Biochemist: The target is a VOC domain-containing protein from Bacillota, possibly a single domain of it, and the binder is an antibody Fv.

Target: MISSFEGINLYTKDTAALAKFYAELLGVPVPFEGFGNYDGAKIGFDKGQPGLIIWNENKWGKHTTGVVNLVFSCSSLDETYEQLKARGLDCQPPATMEYGGKEMNFRDPDGNGITLLEGAYC

Starting antibody: VH: QVHLVQSGSELKKPGASVKVSCKASGYSLTGLAVKWVRQAPGQGLEWMGWINIYTGKPAYAQGFTGRFVFSLDTSVDTAFLEISSLKTEDTGIYYCATETLEYSDGKYGDPVLKEVWGRGTLVTVSS VL: QSVLTQPPSASGTPGQSVNISCSGSSSLNSKSFVYWYQQLPGTAPKLLIYRNNKRASGVPDRFSGSKSDTSASLAISGLRSEDEADYYCATFDVSLDAWLFGGGTKLTVL

In silico complex, binder last:
């Protein structure tokens, strides 16, 4: 029986660098350097919640990325945008979309798409 | 704990060049960018610009778009500031800085911002 | 020109409170965030307050910040002799894509 959503696997050549990017972006600690020498790490907001599982592709195999775009929620996108811009993120300002939601979009160091959403989808 | 170790003082003549280094010690470079800040003698702080740690893309404040070059060597966790065609008004202390989020005892919680600054590199330009 | 204006000096006695102001009619608005730095003599700047009113790591709660649309204030309660330093406000101006520093305030503790 399927019981929960665990998260999304990201495979990268530099696990430590990608994990640090998401930890800085999301404002969360790297909870552990699991599976030895950064061969894998899980990054999330709370212990036991779904998260990003970042894997060393040289050890665990390379995976082709699909059409998936990562979406994160925040309570105030204007505030989050200022914070990230002030810290040096290269990104465009938030925009209100046709469906009425407020979003901003950019890419991680590997070119994966990231959307920050004010609130939640419906 | 991350420390930023800057290269030592420089005494230069007008028209020379200087390259200031800023090396992360303890861990790799933290944060999203390395900031560069100038302080002329007896003056306030002046943001020169930054370099993105992940893309290596520099951005320069107005007034620093000519003779100033930021670069990054991630293989040794070091950022560089190069100033060409030095002028006497380039005399000052040059700081590098980065930032990270800090958590109590490595536990989940509300993170706080921590900035890490180098101690500064004095560049003196005199004839 | 985008300018953050601070008084050039401020003073207080040990145990008192002091406020250091920062204003910028062209550089600060309702969406801006103000940062405060302490620079002890001969040392690098140290971040005290970020995003108007949040204390940086290791900063005691006697330092506090507040902000209105075009101005901000750093409050230091229970003044100590080690608080004698230069204090700078700063903001990231999104229209300039740049950090701006105020001119600094020299705090003397008498």
């Amino acid at each position: 029986m399927i019981s929960s959503f665990e998260g999304i696997n990201l495979y990268t050549k530099d696990t430590a660098a990608l994990a640090k990017f998401y930890a800085e972006l999301l404002g969360v600690p790297v909870p552990f350097e699991g599976f030895g020498n950064y061969d894998g790490a899980k990054i999330g907001f709370d212990k036991g919640q779904p998260g990003l599982i970042i894997w060393n592709e040289n050890k665990w195999g390379k995976h082709t990325t699909g059409v998936v775009n990562l979406v994160f929620s925040c309570s105030s996108l204007d505030e989050t945008y200022e914070q990230l811009k002030a810290r040096g993120l290269d990104c465009q300002p938030p925009a209100t979309m046709e469906y009425g939601g407020k979003e901003m979009n950019f890419r991680d160091p590997d070119g994966n798409g990231i959307t920050l959403l004010e609130g939640a989808y419906c | 704990q991350v420390h930023l170790v800057q290269s030592g003082s420089e005494l230069k003549k007008p028209g020379a060049s200087v390259k200031v280094s800023c090396k992360a010690s303890g861990y790799s470079l933290t944060g999203l960018a390395v900031k560069w800040v100038r302080q002329a003698p007896g003056q306030g702080l002046e943001w020169m610009g930054w370099i993105n740690i992940y893309t290596g893309k520099p951005a320069y404040a107005q007034g620093f778009t000519g003779r100033f070059v930021f670069s990054l060597d991630t293989s040794v966790d070091t950022a560089f500031l190069e100033i060409s065609s030095l002028k006497t008004e380039d005399t000052g202390i040059y700081y590098c800085a980065t930032e990270t989020l800090e958590y109590s005892d490595g536990k989940y919680g509300d993170p706080v911002l921590k900035e890490v600054w180098g101690r500064g590199t004095l560049v003196t330009v005199s004839s | 020109q985008s300018v953050l204006t601070q008084p050039p000096s401020a003073s207080g006695t040990p145990g008192q409170s002091v406020n250091i102001s920062c204003s910028g009619s062209s550089s600060l608005n309702s969406k801006s965030f103000v940062y405060w730095y302490q620079q002890l003599p001969g040392t690098a700047p140290k971040l005290l307050i970020y995003r108007n009113n949040k204390r940086a790591s290791g900063v005691p709660d006697r330092f506090s910040g507040s902000k209105s649309d075009t101005s901000a204030s750093l409050a230091i309660s229970g003044l100590r002799s080690e608080d004698e330093a230069d204090y700078y406000c700063a903001t990231f101006d999104v229209s300039l894509d740049a950090w701006l520093f105020g001119g600094g305030t020299k705090l003397t503790v008498l």

Where is the site?

Structural biologist: It spans two target helices, around F21 and R87, and nearby loops. Numbering runs sequentially along each chain, with antibody residues marked heavy or light. All structures and binding effects here are computed predictions, not measurements.

Biochemist: What does heavy Y54->N do in CDR-H2?

Structural biologist: The candidate is predicted to bind worse, so the starting design remains the incumbent. Tyrosine rests against target F21 and P109. Small, polar asparagine probably cannot cover that greasy patch, though it yields no reliable structure to inspect.

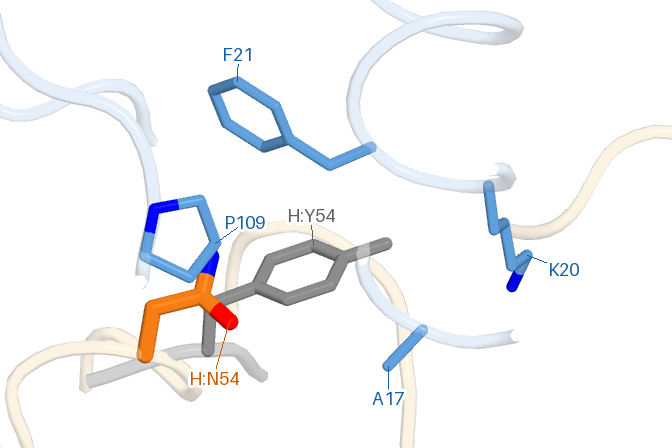
Heavy Y54->N near target F21 and P109, with the old side chain gray, the new one orange and target residues blue. Here and below, any dashes link polar atoms that lie close in one sampled model; a bond that most other predictions lack is treated as absent in the text.

Biochemist: And heavy Y103->N in CDR-H3?

Structural biologist: A predicted gain, making it the incumbent. Tyrosine lies along target G27, V28 and P29, hydrogen bonding to the G27 and V28 backbone. Asparagine keeps only the G27 bond, and heavy N52 loses its bond to target G88. These losses leave the improvement unexplained.

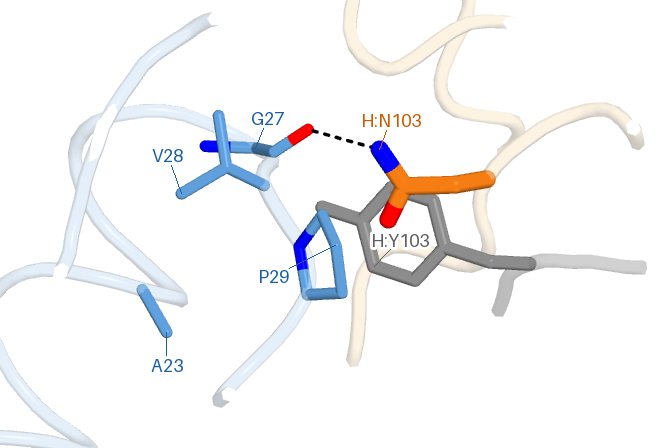
Heavy Y103->N beside target G27, V28 and P29.

Biochemist: How about heavy S28->A in CDR-H1?

Structural biologist: It is predicted to be harmless, without benefit, so serine stays. Removing the hydroxyl removes a hydrogen bond to target K20, which apparently contributes little.

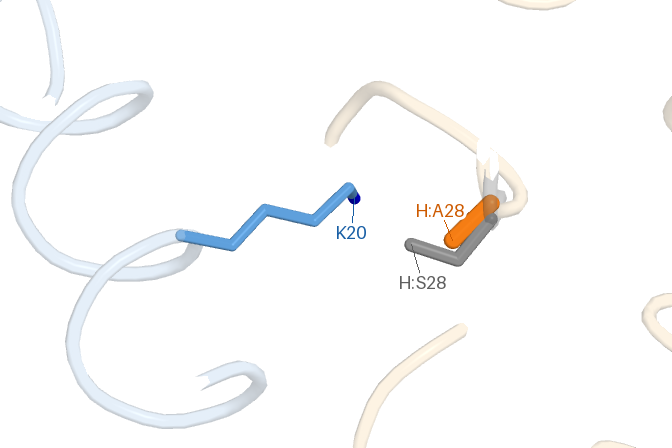
Heavy S28->A beside target K20.

Biochemist: Heavy L101->E, in CDR-H3?

Structural biologist: That is far less likely to bind, by the model, and is dropped. Leucine touches target G27 and R87 while its backbone bonds to E24. The candidate's placement is uncertain, but glutamate may bring an unwelcome negative charge close to E24.

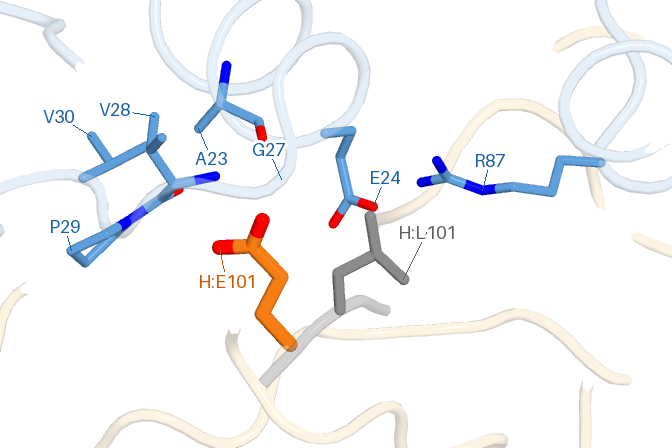
Heavy L101->E near target E24, G27 and R87.

Biochemist: What about heavy Y54->I?

Structural biologist: A large predicted loss, with no dependable pose, so tyrosine stays. Isoleucine is hydrophobic but branched, which suggests that greasiness alone cannot replace a flat ring against target F21 and P109.

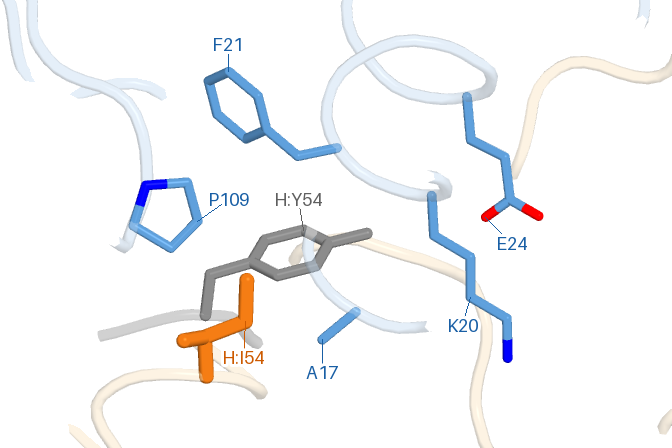
Heavy Y54->I near target F21 and P109.

Biochemist: How does light R51->I fare in CDR-L2?

Structural biologist: It is predicted to bind about as well, and the incumbent stands. Isoleucine still touches target E79 and Q83 but forfeits arginine's salt bridge to E79. Elsewhere, heavy K57 loses its bridge to target D90 and heavy L29 gains a backbone bond to target K20. Neither bridge looks essential.

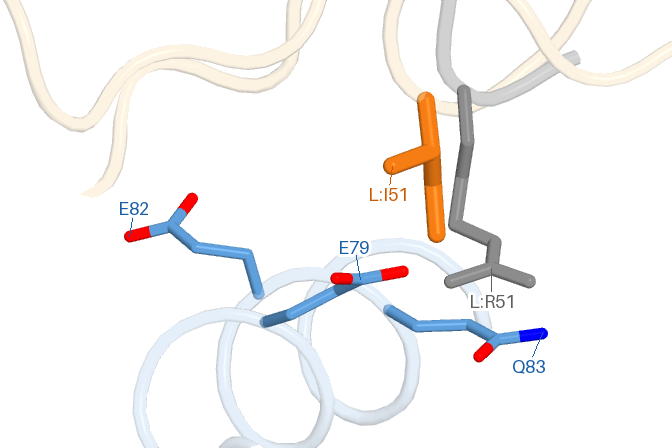
Light R51->I near target E79 and Q83.

Biochemist: And heavy L32->F in CDR-H1?

Structural biologist: This candidate is predicted to bind more tightly and becomes the incumbent. Leucine meets target F21 and R87, whereas phenylalanine also reaches E24, L25, G88 and L89, probably filling the space between the helices better. Heavy N52 regains its bond to target G88, and the backbone of heavy L29 bonds to target K20.

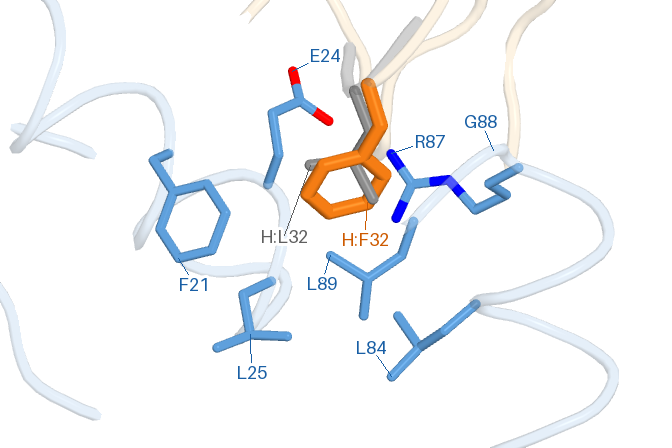
Heavy L32->F among target F21, L25, R87 and L89.

Biochemist: What happens with heavy E99->Y in CDR-H3?

Structural biologist: It is predicted to bind much worse, so we discard it. Glutamate forms a salt bridge with target R87, despite lying near the like charge of E24. Tyrosine leans on target A86 and R87 but cannot pair charges, and heavy N52 loses its G88 bond. A new bond from light Y35 to target E82 evidently falls short of compensating.

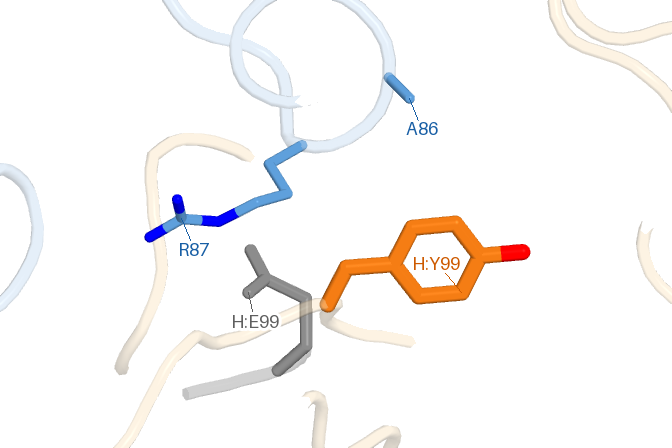
Heavy E99->Y beside target A86 and R87.

Biochemist: Heavy L113->K, in the same loop?

Structural biologist: The change is predicted to be harmful and is not kept. Leucine only grazes target R87, and lysine makes no lasting contact. A positive charge near that arginine may be the problem, though the contacts say little.

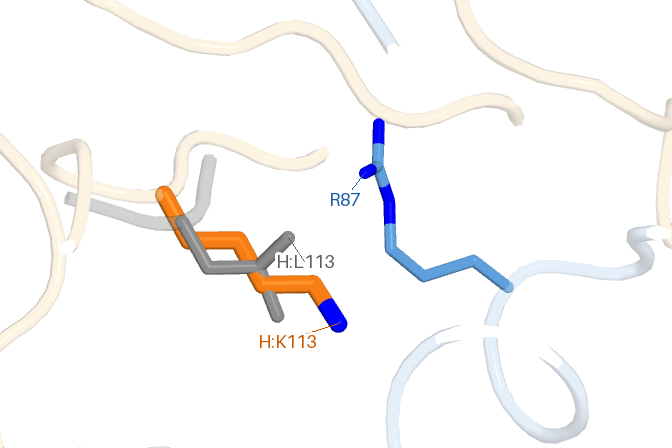
Heavy L113->K near target R87.

Biochemist: What does heavy F32->S do?

Structural biologist: It is predicted to bind far more weakly, so phenylalanine stays. The model cannot settle on a pose, but little, polar serine would presumably leave a cavity among target F21, L25 and L89.

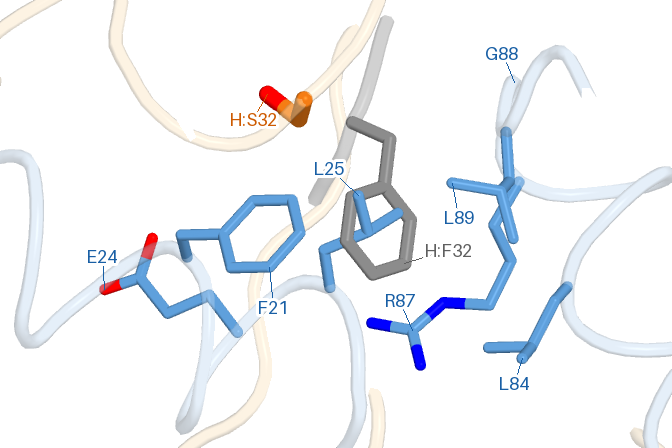
Heavy F32->S near target F21, L25 and L89.

Biochemist: And heavy F32->W?

Structural biologist: By the model, it is less likely to bind, and the incumbent holds. Tryptophan touches the same target residues as phenylalanine, but heavy N52 loses its bond to target G88. Although light R51 gains a bond to target Q83, the larger ring may be too bulky to sit comfortably.

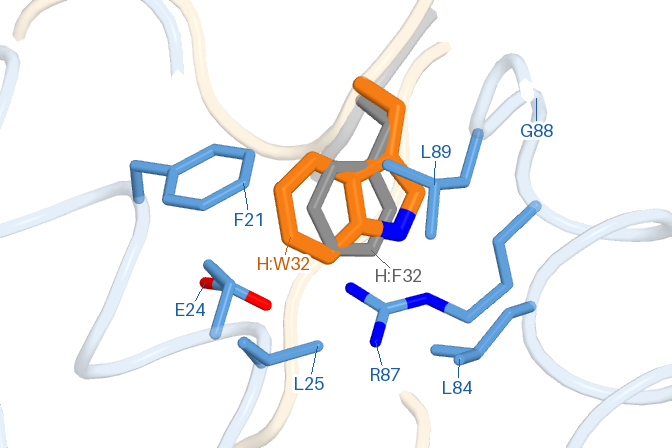
Heavy F32->W among target F21, L25, R87 and G88.

Biochemist: How about light Y35->D in CDR-L1?

Structural biologist: Predicted binding is essentially unchanged, so tyrosine remains. It merely brushes target E82 and A86, and aspartate has no persistent contact, so there seems little to lose.

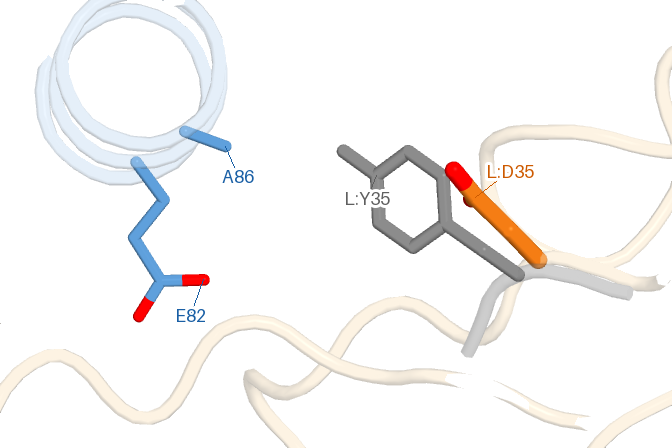
Light Y35->D near target E82 and A86.

Biochemist: Heavy P111->F, in CDR-H3?

Structural biologist: Neither a predicted gain nor a loss, and we keep proline. Both side chains rest on target G27. Changes elsewhere may cancel: light Y35 bonds to target E82, for instance, while heavy Y108 leaves target D46 and K47.

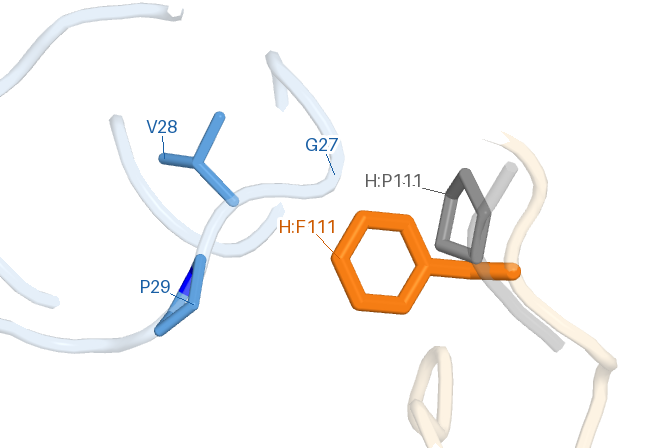
Heavy P111->F beside target G27, V28 and P29.

Biochemist: What about heavy G31->N in CDR-H1?

Structural biologist: That is predicted to be very harmful, so glycine stays. Both residues only skim target E24 and R87. Heavy S28 loses its bond to target K20, but that bond seemed dispensable earlier, so the contacts do not explain this. Perhaps the loop needs glycine's small size or backbone freedom.

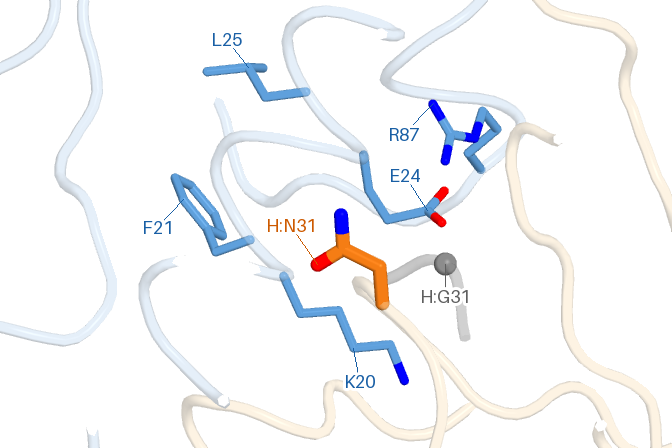
Heavy G31->N near target K20, E24 and R87.

Biochemist: And heavy Y54->L?

Structural biologist: The candidate is predicted to bind far worse and is set aside, without a trustworthy structure. In the incumbent, tyrosine both covers target F21 and P109 and hydrogen bonds to the F21 backbone. Like asparagine and isoleucine, leucine probably lacks the shape and reach to do both.

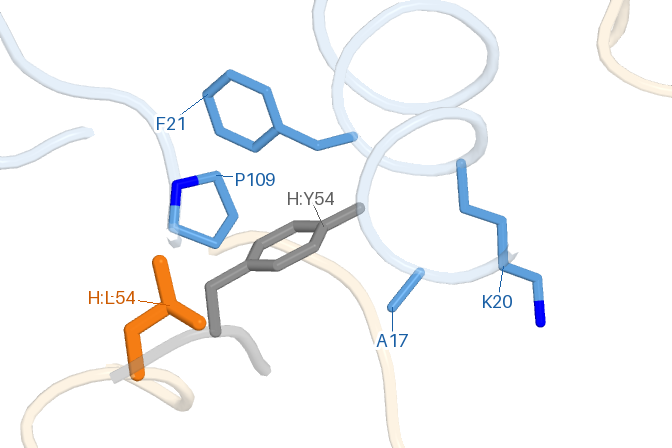
Heavy Y54->L near target F21 and P109.

Biochemist: How does heavy E99->D fare?

Structural biologist: It is predicted to bind better and takes over as incumbent. Aspartate keeps the salt bridge to target R87 and still sits near E24, while heavy Y108 adds contact with target G44. Alongside the tyrosine result, this suggests the charge matters. The shorter side chain may position it better, though its own contacts look alike.

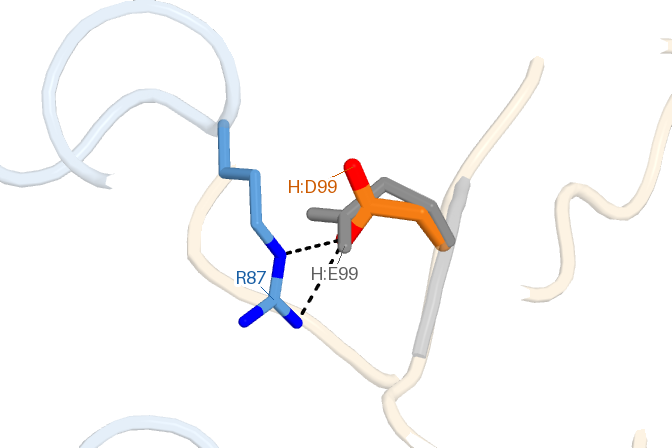
Heavy E99->D beside target R87.

Biochemist: What does heavy F32->S do on this incumbent?

Structural biologist: Again a large predicted loss with no reliable pose, so it is dropped. Phenylalanine now touches target L84 as well as F21, L25 and L89, and serine presumably cannot replace that hydrophobic packing.

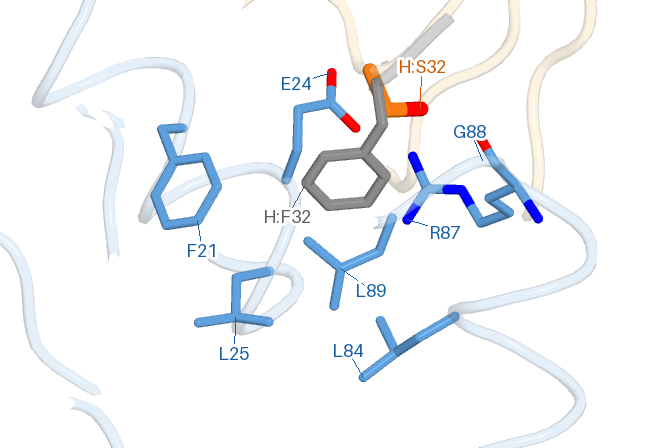
Heavy F32->S laid onto the earlier design's pose, near target F21, L25, L84 and L89.

Biochemist: Which design is best overall?

Structural biologist: The one carrying heavy Y103->N, L32->F and E99->D. It is predicted to bind far better than the start, with moderate confidence in its interface.

Final antibody: VH: QVHLVQSGSELKKPGASVKVSCKASGYSLTGFAVKWVRQAPGQGLEWMGWINIYTGKPAYAQGFTGRFVFSLDTSVDTAFLEISSLKTEDTGIYYCATDTLENSDGKYGDPVLKEVWGRGTLVTVSS VL: QSVLTQPPSASGTPGQSVNISCSGSSSLNSKSFVYWYQQLPGTAPKLLIYRNNKRASGVPDRFSGSKSDTSASLAISGLRSEDEADYYCATFDVSLDAWLFGGGTKLTVL

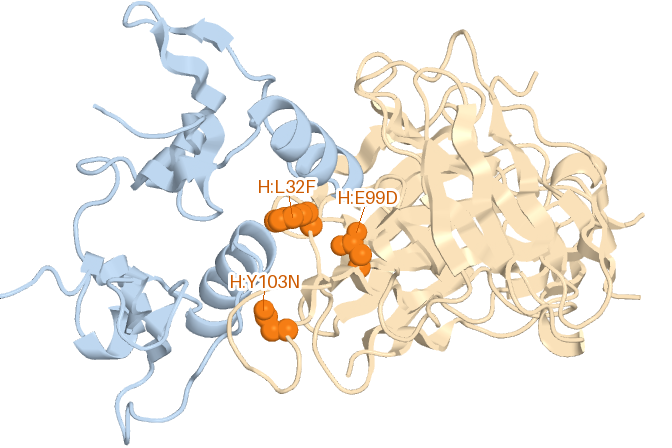
The final complex, with the target pale blue, the binder pale orange and side chains that differ from the start as orange spheres.

Biochemist: So what does this target want from a binder?

Structural biologist: The predictions favor phenylalanine at heavy 32, between the target helices, and tyrosine at heavy 54, over target F21 and P109. They favor an acid at heavy 99, preferably aspartate, paired with target R87. They also prefer glycine at heavy 31, leucine at heavy 101 and 113, and asparagine over tyrosine at heavy 103. Heavy 28 and 111 and light 35 and 51 each tolerate the change tried. Heavy W50 and light F92 and W99 lie around target A86, but their importance is untested.

The model argues against a tiny or oversized side chain at heavy 32, losing the tyrosine at heavy 54 or the charge at heavy 99, enlarging heavy 31, and placing an acid at heavy 101 or a base at heavy 113.